Client: The target is type I 3-dehydroquinate dehydratase from Enterobacteriaceae, possibly just one domain of it.
Target sequence: LSGLVDMIDLELFTGDDQVKETVAYAHAHDVKVVMSNHDFHKTPEAEEIIARLRKMQSFDADIPKIALMPQSTSDVLTLLTATLEMQEQ
Starting binder, a minibinder of 88 residues: MSEIEEAYEEIKEALKKNGKDKLLPHLEQIMKFLKENPDDIRTLSLMIENGDPSLILEKKDGGYIRFSLPKKDKKRGASVEEPDPSDN

Modelled complex:
Amino acid sequence: LSGLVDMIDLELFTGDDQVKETVAYAHAHDVKVVMSNHDFHKTPEAEEIIARLRKMQSFDADIPKIALMPQSTSDVLTLLTATLEMQEQ
Amino acid sequence: MSEIEEAYEEIKEALKKNGKDKLLPHLEQIMKFLKENPDDIRTLSLMIENGDPSLILEKKDGGYIRFSLPKKDKKRGASVEEPDPSDN
Repeated sequence: LSGLVDMIDLELFTGDDQVKETVAYAHAHDVKVVMSNHDFHKTPEAEEIIARLRKMQSFDADIPKIALMPQSTSDVLTLLTATLEMQEQ
Repeated sequence: MSEIEEAYEEIKEALKKNGKDKLLPHLEQIMKFLKENPDDIRTLSLMIENGDPSLILEKKDGGYIRFSLPKKDKKRGASVEEPDPSDN
């Protein structure tokens, strides 16, 4: 009953076939998927951030997520730019 | 004008263009925080829940600032049709 609120976290770059299989398995059990990508070395450009989020969406992720360790104000603004473009899709 | 301020103005204009003026105070809060505490950011995350992007800024002292964008009136792609392999 409470399984409808259960979630797992799955890294985007685990491997396309594994990602698809894991998502299908999770959804068959009413488990939501947070699909994540972490980049703690440098901030990708906004276009790459968007591409990764769109790839997560193509795998039927319930919550696409990208997490960064910004090194500057410019890194934060890059993510904000990507956020606005995702809103416009 | 610095690179950062040019990027800020571009984002501010994009927010206005998309009818997201209510996010401008949050953008300004982020910018103020970054200028005052440039080494105080641990992570910044973008999450999309039901088509609604949210930004989560985690501070090194353990505090969080969250910016949630409301859902736009544009369709998600797709009637999702899940094939059922047991139909065979």
Structures and binding changes alike are computed here; nothing has been measured in a lab.

The first variant is L46R/P70E. L46, in the binder's first strand, packs on target L53, L79, A82 and T83 and pairs backbone to backbone with I66. P70, in a loop, makes a backbone hydrogen bond to target Q87. How does L46R/P70E alter the way the binder recognises the target?

Consultant: Recognition is predicted to worsen a great deal, so the starting design remains the best. Neither new residue has a contact that can be trusted, because the model no longer places the binder confidently. A likely reason is that charged R46 suits a greasy pocket badly, though P70E changed with it and may share the blame.

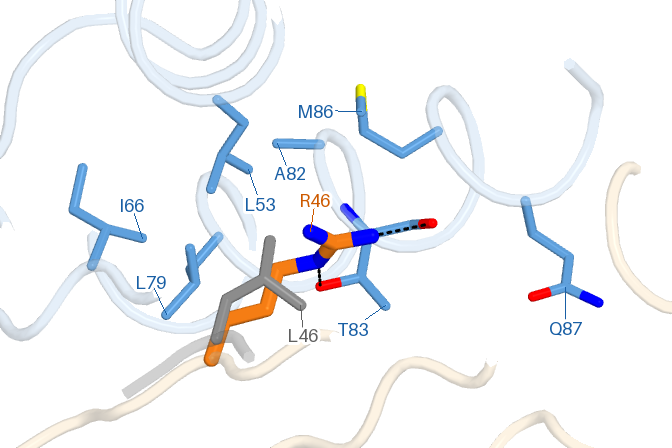
L46R with target residues L53, I66, L79, A82 and T83; the old side chain is gray, the new one orange and the target's residues blue. The close-ups each come from a single predicted structure, whose polar contacts are dashed; some don't hold up in repeat predictions, and the text doesn't count them.

Client: Next, again from the starting design, is I4N/L15M/L46K. On helix 1, I4 packs on target T73 and L15 on target L84. L46 has the contacts just described. Is the I4N/L15M/L46K variant worth pursuing for binding?

Consultant: No, it is predicted to bind worse, and the starting design stays in front. Again the binding pose is too uncertain to read contacts from. The mutations can't be separated, but K46 would put a charge among greasy target residues, as R46 would, and N4 swaps a greasy side chain for a polar one.

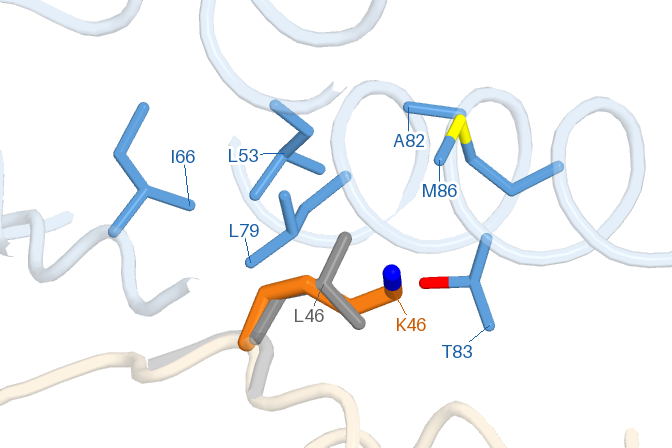
L46K with target residues L53, I66, L79, A82 and T83.

Client: Now E6R/L44A/S45E, still on the starting design. E6, on helix 1, has no steady target contact. L44, in strand 1, pairs with the backbone of target L68 and packs on P70, V76 and L79. Its neighbour S45 packs on target A67. Which better describes this variant: a stronger binder than the best design so far, or a weaker one?

Consultant: A stronger one, by a wide margin, according to the predictions. All three mutations are carried forward. A44 keeps the backbone pairing with L68 and the packing on P70 but gives up V76 and L79. E45 still packs on A67, and R6 still touches nothing steadily. Elsewhere, I11 gains L84 and P53 gains M86, while L55 loses T83. These contacts don't clearly explain so large a gain, and nothing shows which mutation matters most.

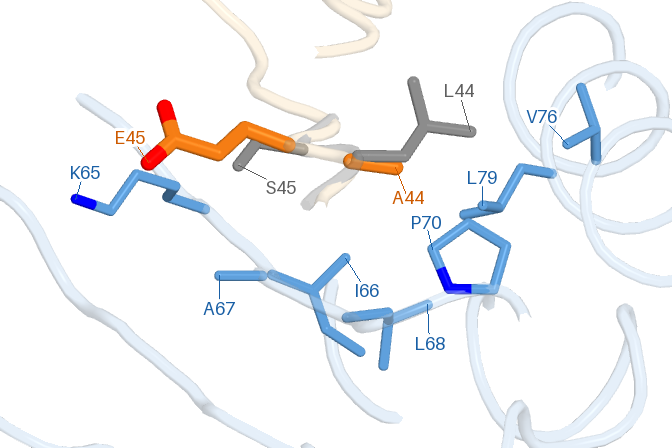
L44A and S45E with target residues A67, L68, P70, V76 and L79.

Client: On that new best design, take N18R alone. N18 sits on helix 1 and only grazes target E88. How does N18R alter the way the binder recognises the target?

Consultant: Recognition is predicted to improve, and N18R joins the best design so far. R18 packs on target L84 and E88 and forms a salt bridge with E88. The likely reason is charge: a positive side chain meets a negative one where asparagine had little to offer.

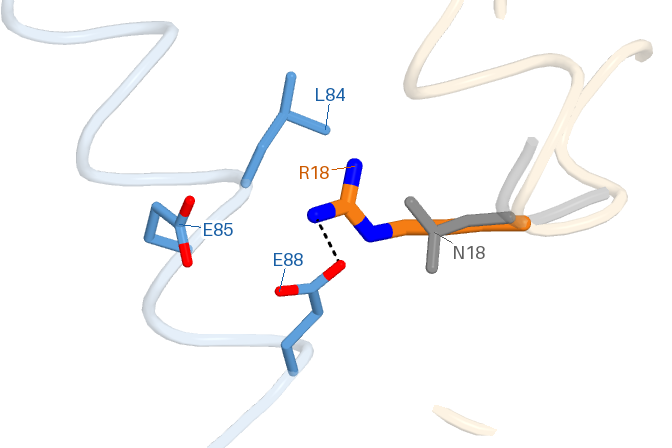
N18R with target residues L84, E85 and E88.

Client: Next is L15F/L34Y/E49R. L15 packs on target L84, L34 on helix 2 packs on T73 and V76, and E49 at the end of strand 1 packs on I63. Is the L15F/L34Y/E49R variant worth pursuing for binding?

Consultant: No, it is predicted to bind much worse, so the best design so far is unchanged. Surprisingly, all three new residues touch the same target residues as the old ones. The losses are nearby: I4 lets go of L77 and I11 of L84. Perhaps the larger side chains crowd the helices, but the variant doesn't say which mutation does the harm.

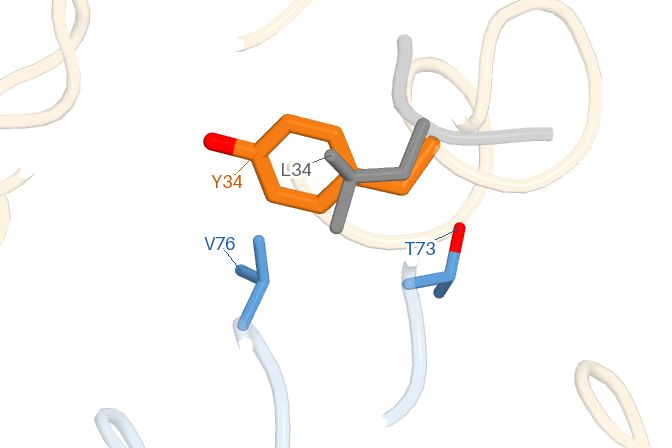
L34Y with target residues T73 and V76.

Client: Consider A7Q/I41L/S86K. A7, on helix 1, packs on target L77. I41, in the loop before strand 1, packs on P70. S86, near the binder's end, has no steady contact. Which better describes this variant: a stronger binder than the best design so far, or a weaker one?

Consultant: Neither; it is predicted to bind about equally well, and it isn't adopted. Q7 hydrogen-bonds to target S74 and T78 and packs on S74 and L77. L41 has only a loose hold near P70 and V76, and K86 still reaches nothing. The polar contacts at position 7 may be offset by the weaker hold at 41, but that is a guess.

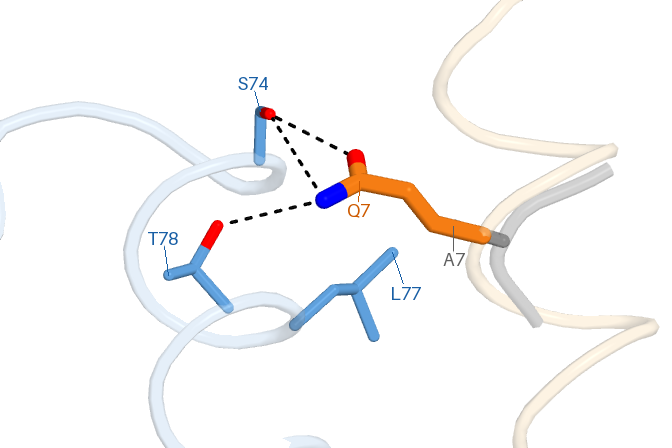
A7Q with target residues S74, L77 and T78.

Client: Now a single mutation, I4F. In the best design so far, I4 packs on target T73 and L77. How does I4F alter the way the binder recognises the target?

Consultant: Recognition is predicted to worsen, so isoleucine stays. F4 packs on the same two residues, so the contacts don't account for the drop. Phenylalanine's extra bulk may fit poorly here.

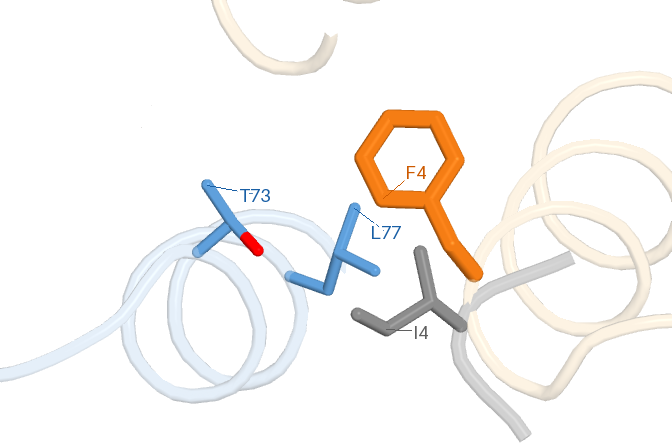
I4F with target residues T73 and L77.

Client: The next pair is M31H/E49Q. M31, on helix 2, packs on target L77, and E49 packs on I63. Is the M31H/E49Q variant worth pursuing for binding?

Consultant: No, it is predicted to bind worse, and the best design so far stands. H31 loses its steady contact with the target, while Q49 still packs on I63. Binder I30 picks up L80, evidently not enough to compensate. Histidine is more polar than methionine and probably suits greasy L77 less well, though E49Q could contribute.

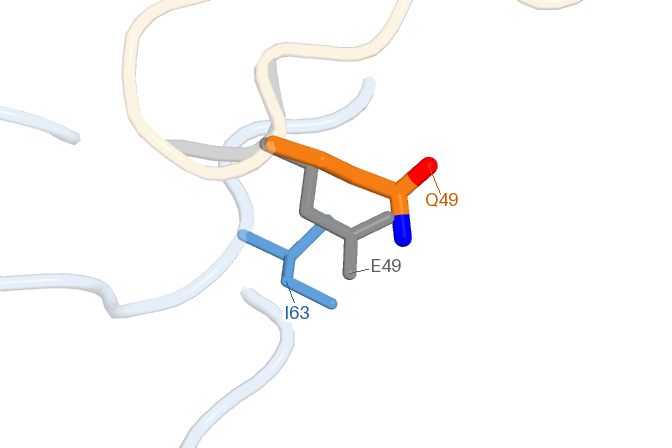
E49Q with target residue I63.

Client: Then I11F/P38Y. I11, on helix 1, packs on target L77 and L84. P38, in a loop, just brushes T73. Which better describes this variant: a stronger binder than the best design so far, or a weaker one?

Consultant: A weaker one, by prediction, so neither mutation is kept. F11 actually touches more of the target: L77, L80, T81 and L84. Y38 still only brushes T73. Meanwhile I4 and A7 both lose L77, and R18 loses its packing on L84. The larger ring may gain its contacts at its neighbours' expense.

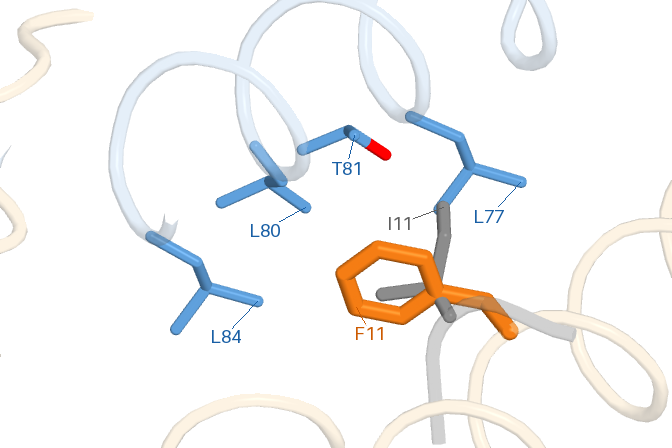
I11F with target residues L77, L80, T81 and L84, the old binder laid onto the new pose.

Client: Next is T43M/F67L. T43, in strand 1, lies loosely near target L68, M69 and P70. F67, in strand 3, packs on target L80. How does T43M/F67L alter the way the binder recognises the target?

Consultant: Recognition is predicted to worsen sharply, and the best design so far holds. M43 gains packing on target F40 and M69, but L67 is left with only a marginal touch on L80. Losing the aromatic ring at 67 is a plausible cause, though this pair alone can't prove it.

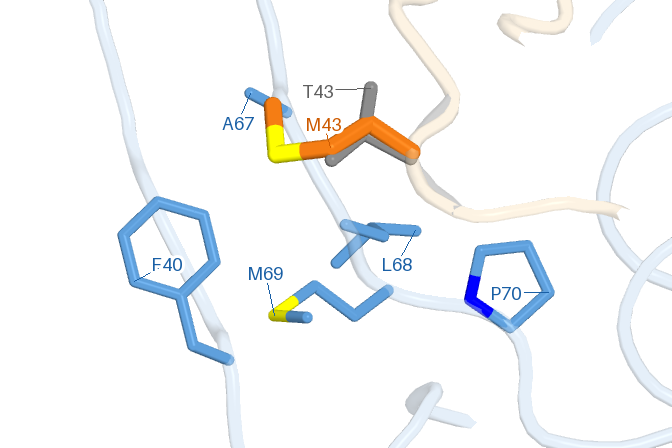
T43M with target residues F40, A67, L68, M69 and P70.

Client: So take F67L by itself, with F67 packing on target L80 as before. Is the F67L variant worth pursuing for binding?

Consultant: No, it is predicted to bind much worse, and F67 stays. L67 has no steady target contact, and a new backbone hydrogen bond from P70 to Q87 doesn't make up for it. Leucine is greasy too, so what seems to matter is the size or aromatic character of phenylalanine. This one mutation is enough for a large predicted loss.

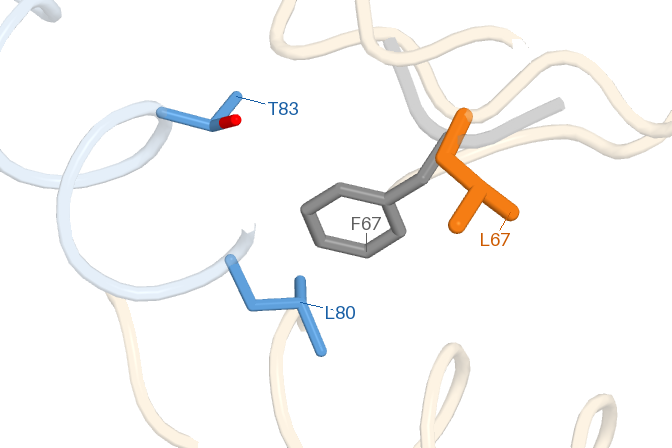
F67L with target residues L80 and T83.

Client: And position 43 alone, as T43S? T43 still lies loosely near target L68, M69 and P70. Which better describes the T43S variant: a stronger binder than the best design so far, or a weaker one?

Consultant: Neither; its predicted binding is about the same, so threonine is retained. S43 has the same loose contacts. Both side chains are small and polar, which probably explains why the swap matters so little.

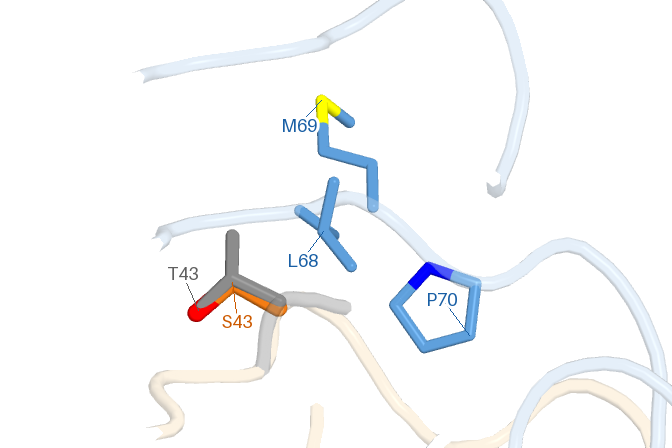
T43S with target residues L68, M69 and P70.

Client: Now E3K/A7Q. E3, near the start of helix 1, has no steady target contact, and A7 packs on target L77. How does E3K/A7Q alter the way the binder recognises the target?

Consultant: Recognition is predicted to improve, and both mutations are carried forward. Q7 hydrogen-bonds to the side chains of S74 and T78 and to the backbone of S74, and packs on S74 and L77. K3 comes only loosely near S74. Glutamine's polar group probably suits these hydroxyl-bearing residues, but E3K may contribute too.

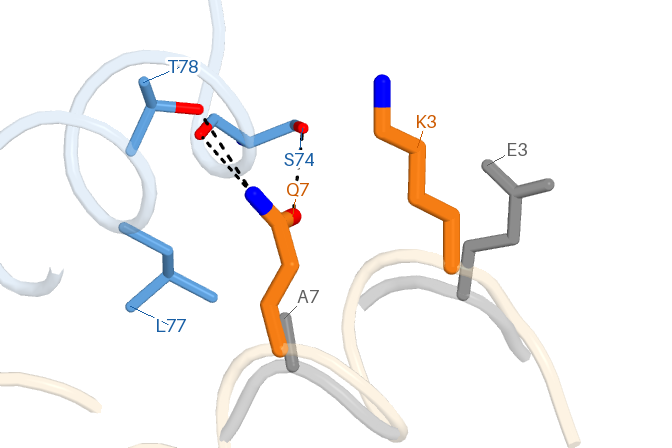
A7Q and E3K with target residues S74, L77 and T78.

Client: On this new best design, try I4S/L15M/P70Q. I4 packs on target T73, S74 and L77, L15 packs on L84, and P70 lies loosely by Q87. Is the I4S/L15M/P70Q variant worth pursuing for binding?

Consultant: Not for binding; the prediction is about the same, and the best design so far is kept. S4 touches only S74, M15 still packs on L84, and Q70 stays loosely by Q87. I11 loses L80, but L46 gains L79 and the backbone of L34 gains a hydrogen bond to T73. Those gains may offset the smaller side chain's lost packing.

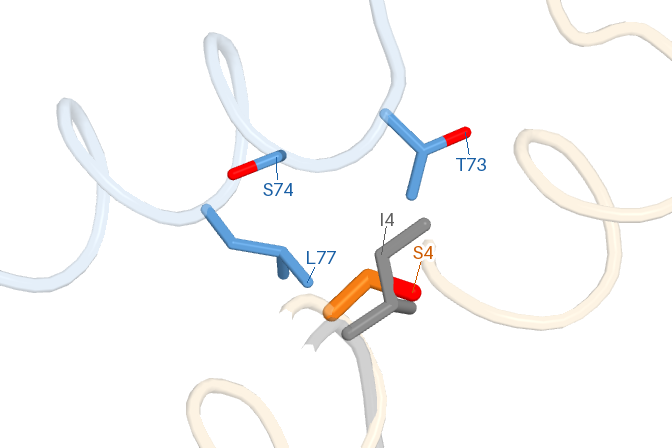
I4S with target residues T73, S74 and L77.

Client: Next is L27Y/R42M/I48R. L27, on helix 2, sits loosely by target L80, and R42 in strand 1 lies near L68, M69 and P70. I48, also in strand 1, pairs with the backbone of P64 and packs on P64 and M86. Which better describes this variant: a stronger binder than the best design so far, or a weaker one?

Consultant: A weaker one, by prediction, so none of the three is adopted. Yet Y27 packs on L80 and hydrogen-bonds to its backbone, and R48 keeps I48's contacts and adds a hydrogen bond to the backbone of M86. M42 is as loosely placed as R42. On helix 1, however, I11 loses L80 and L84, and R18 loses a hydrogen bond to the backbone of L84. Those losses may outweigh the gains, whichever mutation causes them.

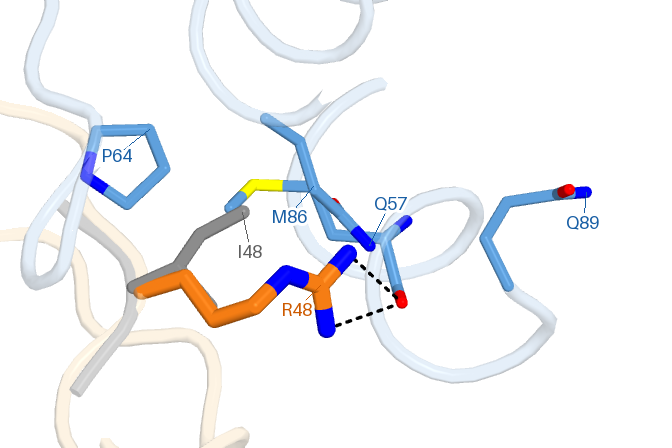
I48R with target residues Q57, P64, M86 and Q89.

Client: Then Q7I/S54Q. Q7 has the hydrogen bonds to S74 and T78 and the packing on S74 and L77, while S54 in strand 2 only skims T83. How does Q7I/S54Q alter the way the binder recognises the target?

Consultant: Recognition is predicted to worsen, so Q7 and S54 remain. I7 packs on L77 alone and makes no hydrogen bonds, and Q54 has no steady contact. I11 also loses L80. Isoleucine can't replace glutamine's polar contacts, which is the likeliest reason, though S54Q changed as well.

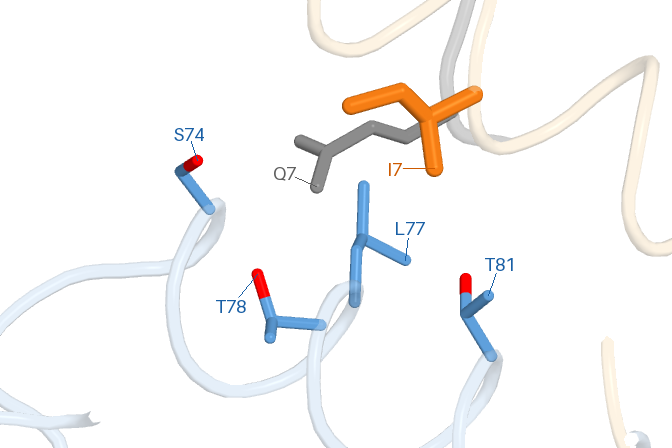
Q7I with target residues S74, L77, T78 and T81.

Client: Which design is the best overall?

Consultant: The one carrying E6R/L44A/S45E, N18R and E3K/A7Q, predicted to bind far better than the starting design.
Final binder sequence: MSKIERQYEEIKEALKKRGKDKLLPHLEQIMKFLKENPDDIRTAELMIENGDPSLILEKKDGGYIRFSLPKKDKKRGASVEEPDPSDN

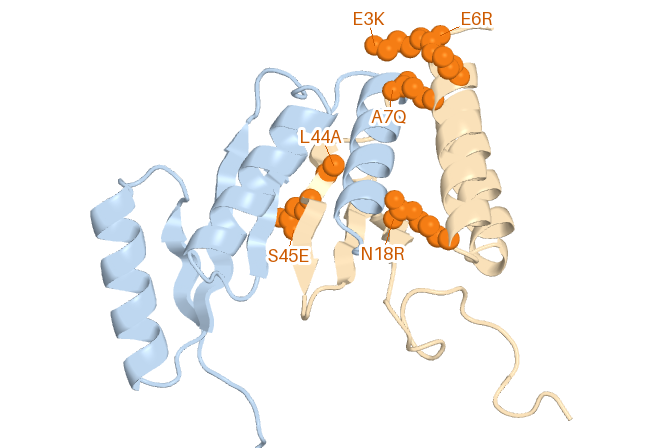
The whole final complex, with the target pale blue, the binder pale orange and the side chains that differ from the start shown as orange spheres.

Client: What does this target want from a binder?

Consultant: The predictions favor a greasy helix face with polar or charged residues at chosen spots. I4, I11 and L15 cover target T73, L77, L80 and L84, and M31 and L34 add to that patch. Avoid phenylalanine at 4, which is predicted to hurt on its own; serine there was neutral, but only alongside other mutations. Larger aromatics at 11, 15 and 34 appear only in weaker variants, never alone.

Position 7 favors glutamine, which can bond to S74 and T78, though its benefit was never isolated. Position 18 favors arginine, the clearest single gain. Its salt bridge with E88 isn't a steady contact in the final model, but it still packs on L84 and bonds to that residue's backbone.

In strand 1, keep the backbone pairing with I66, P64 and L68. L46 should stay greasy, since both variants with a charge there did worse, albeit in company. Alanine at 44 and glutamate at 45 are favored only as a set with R6. Position 43 tolerates threonine or serine. Above all, keep F67 against L80: even leucine is predicted to cost a great deal.